Researcher: How does a small helical binder cover a greasy protein surface while accommodating the charged side chains around it? The target is an AraC/XylS-type helix-turn-helix domain-containing protein from Merismopedia glauca, and the binder is an 80-residue minibinder.

Target sequence: MAQSLLMVVIIEFMRLAKPQLKNYSLQYRPLLIEVFRFIEANYQNSISLCDVAKEVGRSSAYLTDLVRRETGKTVLNWIVECRMANACRLLLNTNQSIDQIAEAVGYLDRRHFSRQFLHLHEITPDAWRQAHLNHRLHPKMLKKKVGVEESKLAETTSLSYQAA

Starting binder: NEELERLEEDMVEFMLPYLERFRELNRRLEELEESGGSDSEEYKELQQEFRILIFKFLITFIIYTKELARLKEEEKKEQQ

In silico complex, binder last:
């Protein structure tokens, strides 16, 4: 039975990320997950570092240092990242206008949303939507690009040398 | 069912650039390690990019799996 594309993506991500994951302390993993879960549950609202810190039971100073050190970005940066990722989901999966999407992901007006989207994606939300809708890949091509065949080729080359 | 399949396909298509960049970063980091460049500024910058990308992938994963679960629950209710 064929694996779902989602399972293949996760397996490939874990394989590719493994070298860098060795650098993270296991003791902070539950706290970081809690931070990201809170952000994902609340990104639509006007939340701050203080709101996140209160939710996870740590001081703002502690959380600022931990998140920046362990993830490379600030809590506020991650809130924006979450908003933009949800915007991309809505752009692909709904027919909502750019104004409606901006409001849905926590912006008071379209201009601020579009500016932040442009900063992160280097194209406007509308251009991004049209590009992805116009060049949507067939399911067979998606399976191929996730790297079942590429992973197999790379694995075969490396493991064949080692097994021989 | 069609909505679930479309959302899963959209999720994979959205996450493909992350996977492609992970592969490129691994390849370049390995090249630098083999050439003795592990102390270079390029190596440090690539490691930082890798760290950021890991968490971008994770937050995207959380977003889409929550939406997939919501749609699966809706499908069950419609079948009952």
């Amino acid at each position: 039975m064929a694996q779902s594309l989602l399972m293949v993506v996760i397996i490939e991500f874990m394989r590719l990320a493994k070298p860098q994951l060795k650098n993270y302390s296991l003791q902070y993993r539950p706290l970081l997950i809690e931070v990201f879960r809170f952000i994902e549950a609340n990104y639509q609202n006007s939340i701050s570092l203080c709101d996140v810190a209160k939710e996870v039971g740590r001081s703002s100073a502690y959380l600022t240092d931990l998140v920046r050190r362990e993830t490379g970005k600030t809590v506020l940066n991650w809130i924006v990242e979450c908003r933009m990722a949800n915007a991309c989901r809505l752009l692909l999966n709904t027919n909502q206008s750019i104004d409606q999407i901006a409001e849905a992901v926590g912006y008071l007006d379209r201009r601020h949303f579009s500016r932040q989207f442009l900063h992160l994606h280097e194209i406007t939300p509308d251009a991004w939507r049209q590009a992805h809708l116009n060049h949507r890949l067939h399911p067979k091509m998606l399976k191929k690009k996730v790297g079942v065949e590429e992973s197999k080729l790379a694995e075969t080359t490396s493991l064949s040398y080692q097994a021989a | 069912n069609e909505e679930l399949e479309r959302l899963e396909e959209d999720m994979v298509e959205f996450m493909l650039p992350y996977l492609e960049r992970f592969r490129e970063l691994n390849r370049r980091l390995e090249e630098l390690e083999e050439s003795g460049g592990s102390d270079s500024e390029e190596y440090k910058e690539l490691q930082q990019e890798f760290r950021i990308l890991i968490f971008k992938f994770l937050i995207t994963f959380i977003i889409y799996t929550k939406e997939l679960a919501r749609l699966k629950e809706e499908e069950k209710k419609e079948q009952q």

Modeller: Two binder helices meet a largely helical site, where the target's Phe13, Phe36 and Trp78 offer nonpolar surface and its Glu40, Glu81 and Arg89 bring charge. All structures and binding effects here are predicted by a model, not measured in a laboratory. Each candidate is built on, and compared with, the best design so far, the incumbent.

Researcher: What does L29T do in the first helix?

Modeller: The prediction is essentially unchanged. Leucine only grazes the target's Gln20, as does the smaller, more polar threonine, so there seems little to lose.

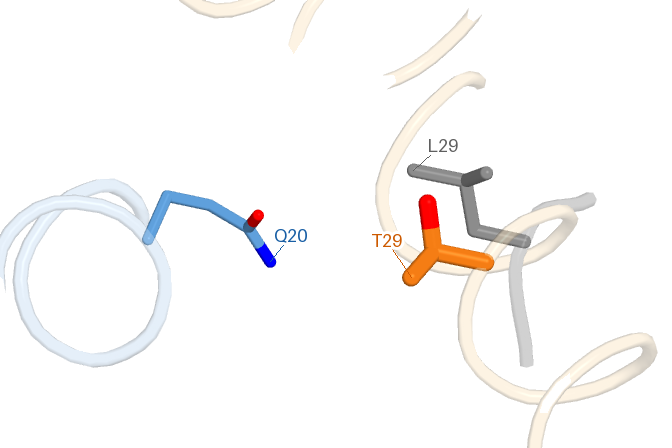
L29T beside the target's Gln20, with the old side chain gray, the new one orange and target residues blue. Each close-up shows one of several predicted models, with close polar atoms joined by dashes; the text goes by what most predictions agree on, which may be fewer bonds.

Researcher: And I63E, in the second helix?

Modeller: It is a poorer predicted binder. Isoleucine rests against the target's Cys82, Ala85 and Asn86. Glutamate keeps only Asn86 and sits near the target's Glu40, so lost nonpolar packing and charge repulsion probably both hurt.

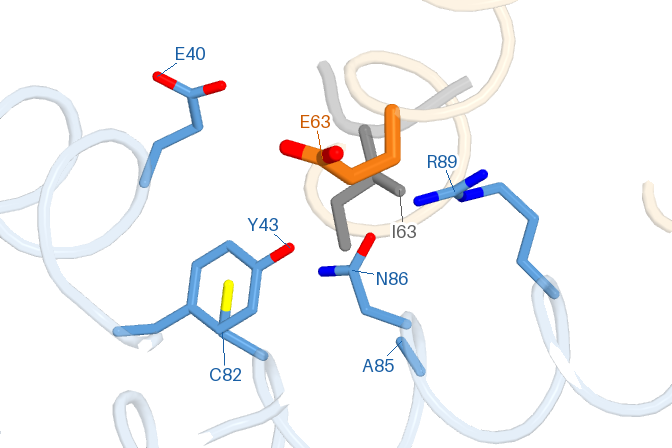
I63E with the target's Glu40, Cys82, Ala85 and Asn86.

Researcher: What about E8R, early in the first helix?

Modeller: It comes out level. Glutamate hydrogen-bonds to the target backbone at Leu5 and Leu6, whereas arginine lies against Ala2 and Gln3. Those hydrogen bonds appear dispensable.

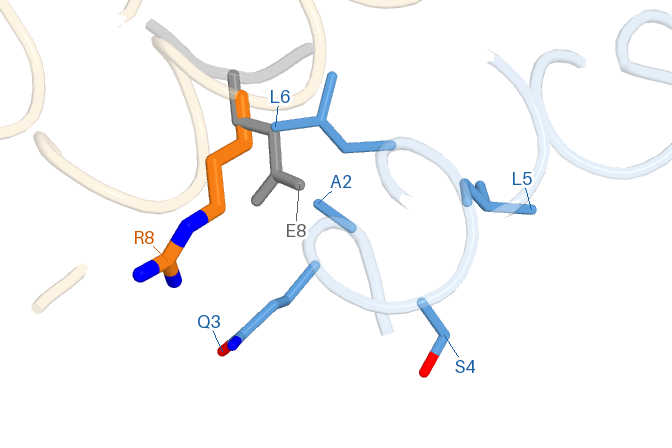
E8R with the target's Ala2, Gln3, Leu5 and Leu6.

Researcher: How does E67H fare, late in the second helix?

Modeller: Predicted binding hardly moves. A salt bridge to the target's Arg89 becomes a hydrogen bond, and packing against that arginine persists. A neutral polar partner apparently suffices.

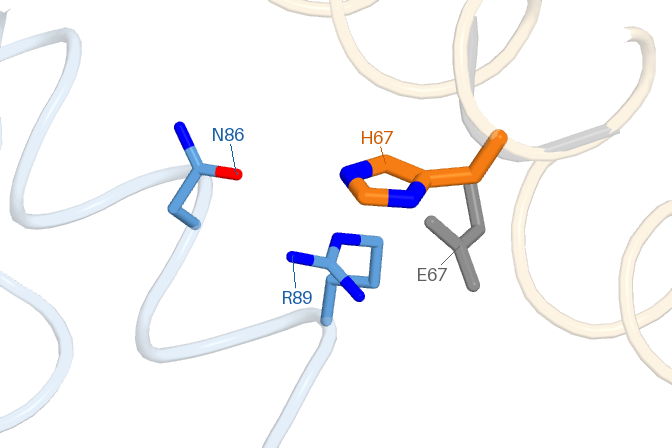
E67H near the target's Asn86 and Arg89.

Researcher: And F50W, toward the other end of that helix?

Modeller: It ties in the prediction. Both rings touch the target's Ala17 and Gln20, so the larger one finds no new partner.

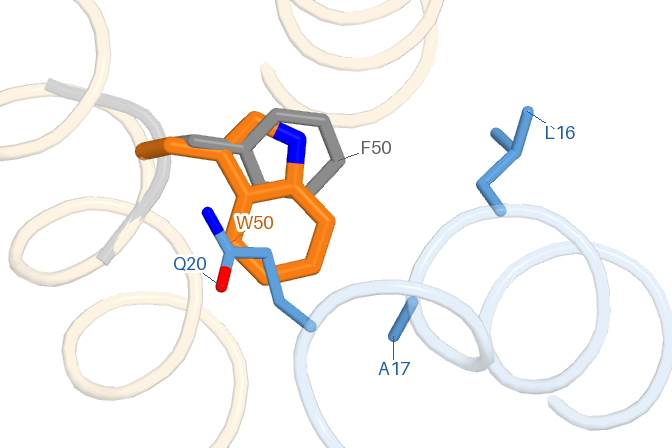
F50W with the target's Leu16, Ala17 and Gln20.

Researcher: What happens with F22Y in the first helix?

Modeller: The predicted result is about the same. Tyrosine keeps phenylalanine's packing on the target's Phe13 and Leu16, reaches Ala17 and hydrogen-bonds to its backbone. Taking a hydroxyl out of water has a cost, which may cancel the gain.

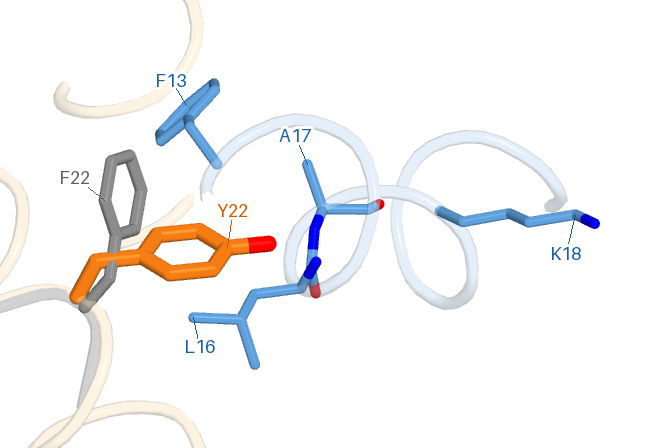
F22Y with the target's Phe13, Leu16 and Ala17.

Researcher: And L16A, on the same helix?

Modeller: It makes no clear predicted difference. Leucine touches the target's Lys145 and Val146, and alanine only Lys145, suggesting that the Val146 contact contributes little. The starting design is still the incumbent.

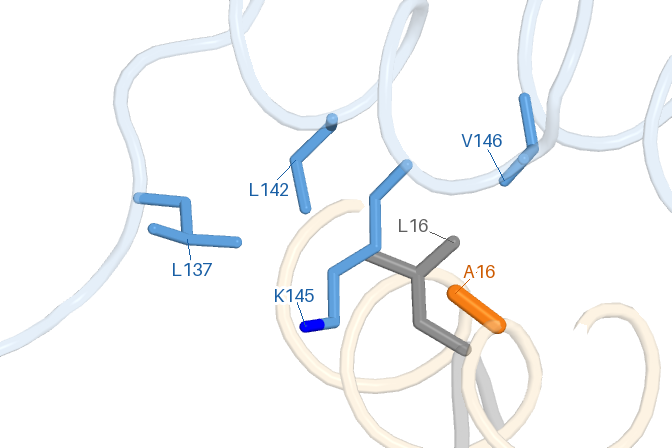
L16A with the target's Lys145 and Val146.

Researcher: What does F22M give?

Modeller: It comes out ahead in the prediction and becomes the incumbent. Methionine retains the target's Phe13 and Leu16 and adds Ala17. Tyrosine also reaches Ala17 without benefit, so that contact alone is no explanation. A long, flexible, nonpolar chain may simply fit this patch better than a rigid ring.

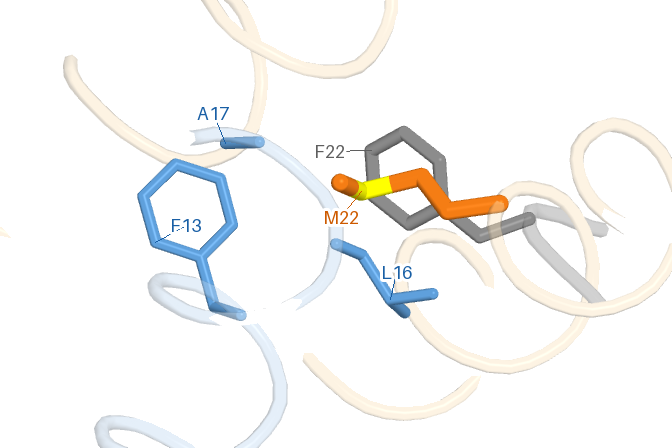
F22M with the target's Phe13, Leu16 and Ala17.

Researcher: How about Y64R in the second helix?

Modeller: This candidate falls behind in the prediction. Both side chains lie against the target's Arg89, so the contacts do not settle why. Plausibly, an aromatic ring suits that positively charged neighbour better than another positive charge does.

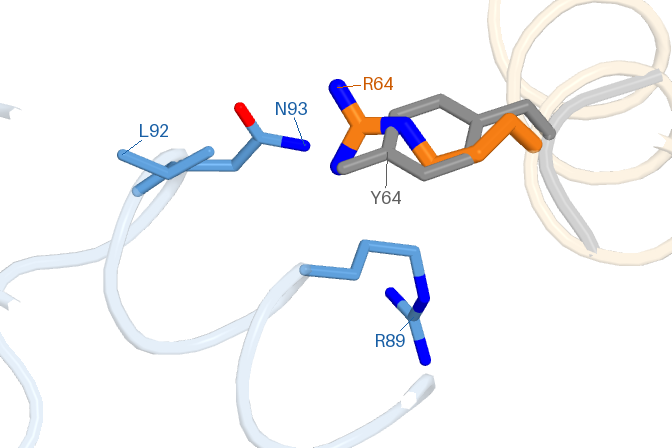
Y64R with the target's Arg89, Leu92 and Asn93.

Researcher: And I59L+I62M, in the middle of that helix?

Modeller: The pair makes a better predicted binder and joins F22M in the incumbent. At binder position 59, leucine keeps the target's Cys82 and trades Phe36 for Trp78 and Glu81. At 62, isoleucine touches only the target's Glu40, while methionine also reaches Phe36 and Arg37. Together they seem to cover the surface more fully, though neither can be credited separately.

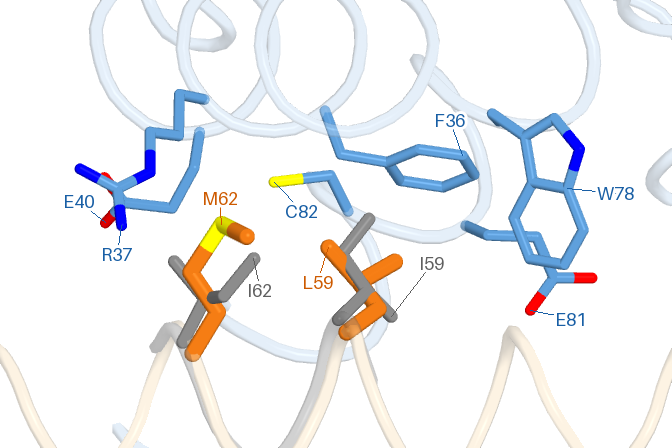
I59L+I62M with the target's Phe36, Arg37, Glu40, Trp78, Glu81 and Cys82.

Researcher: What of M22V+K56D, one mutation in each helix?

Modeller: Predicted binding is poorer. The shorter valine keeps the target's Phe13 and Leu16 but loses Ala17. At binder position 56, lysine's salt bridge to the target's Glu81 gives way to like charges side by side, although aspartate pairs with Lys73 and still touches Trp78. Either mutation could be responsible.

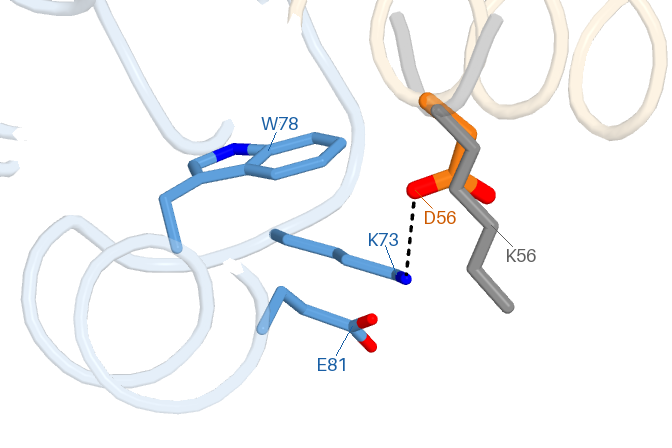
K56D with the target's Lys73, Trp78 and Glu81.

Researcher: And F14D+F57W, again across both helices?

Modeller: This one comes out behind in the prediction. The binder's Phe14 nestles against the target's Leu92 and Trp128, where aspartate makes no lasting contact. Tryptophan at 57 keeps the target's Phe13 and swaps Val9 for Ile10. Losing the nonpolar ring at 14 is a plausible cause, but the effects are not separated.

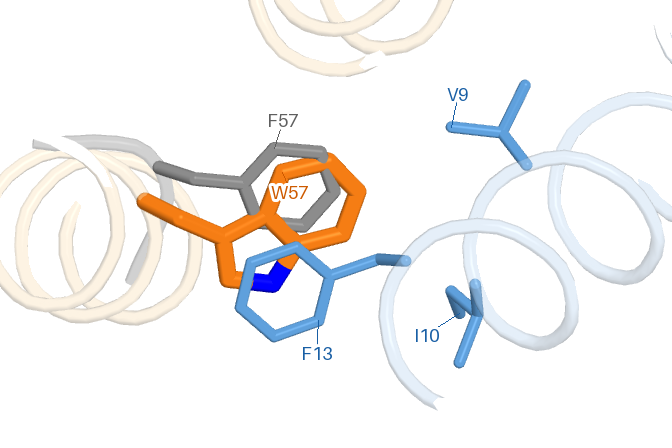
F57W with the target's Val9, Ile10 and Phe13.

Researcher: What follows from M11Q+Y18F in the first helix?

Modeller: The prediction stays about level, so neither is kept. Glutamine touches the target's Leu6 as methionine does, and neither ring at binder position 18 engages the target consistently. The interface appears little disturbed.

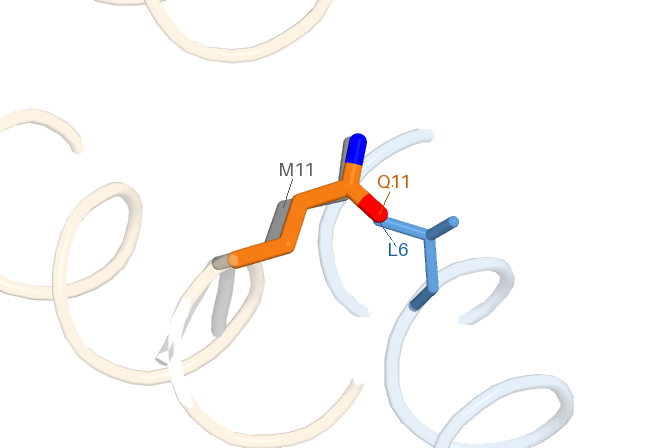
M11Q beside the target's Leu6.

Researcher: And E8L?

Modeller: It is neither ahead nor behind in the prediction. In this incumbent, glutamate merely brushes the target's Ala2 and Gln3, and leucine settles against Ala2. With acidic, basic and nonpolar residues all tolerated, this position looks peripheral.

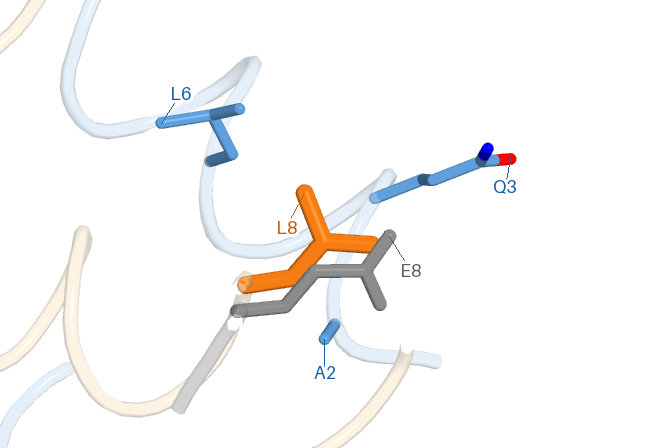
E8L with the target's Ala2, Gln3 and Leu6.

Researcher: How does L19V do, midway along the first helix?

Modeller: It matches the incumbent in predicted binding without replacing it. Valine retains the target's Glu12 and Phe13 but gives up leucine's contacts with Val9 and Glu149, which seem expendable.

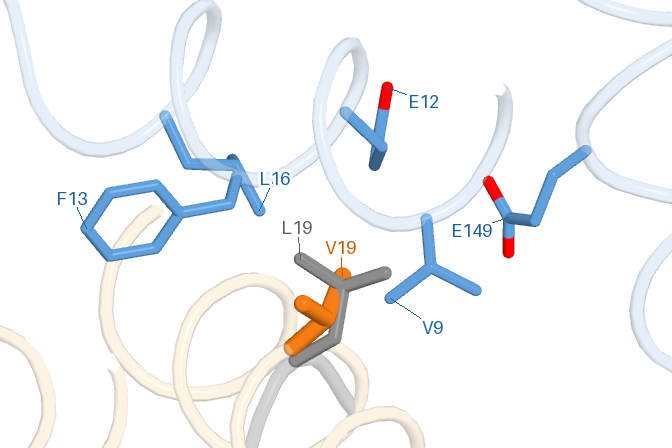
L19V with the target's Val9, Glu12, Phe13 and Glu149.

Researcher: And D10T+L19V, both in that helix?

Modeller: There is again no clear predicted change. Valine sheds the same contacts. At binder position 10, threonine keeps the hydrogen bond to the target's Asn93 and replaces aspartate's salt bridge to Arg136 with a hydrogen bond. Since L19V alone is neutral, that negative charge appears optional.

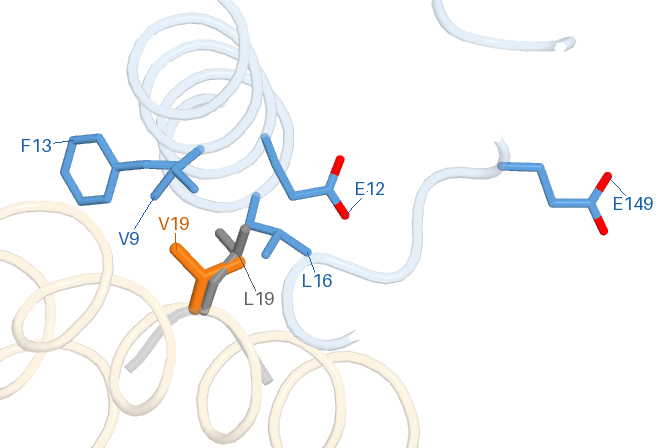
L19V with the target's Val9, Glu12, Phe13 and Glu149, in the candidate that also carries D10T.

Researcher: Which design is best overall?

Modeller: The one carrying F22M+I59L+I62M. It is a far better predicted binder than the start, and its interface is modelled with confidence.

Final binder: NEELERLEEDMVEFMLPYLERMRELNRRLEELEESGGSDSEEYKELQQEFRILIFKFLLTFMIYTKELARLKEEEKKEQQ

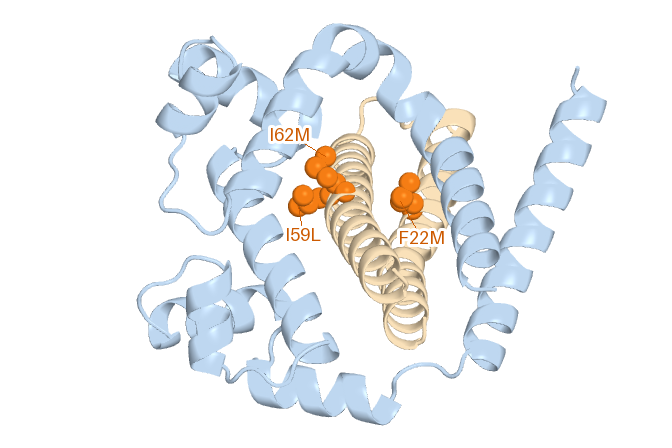
The whole final complex, with the target pale blue, the binder pale orange and side chains that differ from the start as orange spheres.

Researcher: So what does this target want from a binder?

Modeller: The predictions favor well-fitted nonpolar side chains on both helices. That means flexible methionine at binder position 22, against the target's Phe13, Leu16 and Ala17, and the Leu59 and Met62 pair over the target's Phe36, Trp78 and Cys82. They also favor keeping the binder's nonpolar Ile63 by the target's Cys82, and its aromatic Tyr64 by the target's Arg89. The binder's Ile54, Phe55, Leu58 and Phe61 supply further modelled packing, though none is varied here.

With less certainty, because they change only in pairs, the predictions support keeping the binder's Phe14 against the target's Leu92 and Trp128, its Phe57 against Phe13, and its Lys56 opposite Glu81. Binder positions 10 and 67 accept neutral hydrogen-bonding residues, while 8, 16, 19 and 29 tolerate the replacements tried, and larger rings at 22 or 50 bring no predicted gain. What the predictions advise against is swapping a packed hydrophobic or aromatic residue for a charged one, especially beside a like charge such as the target's Glu40 or Arg89.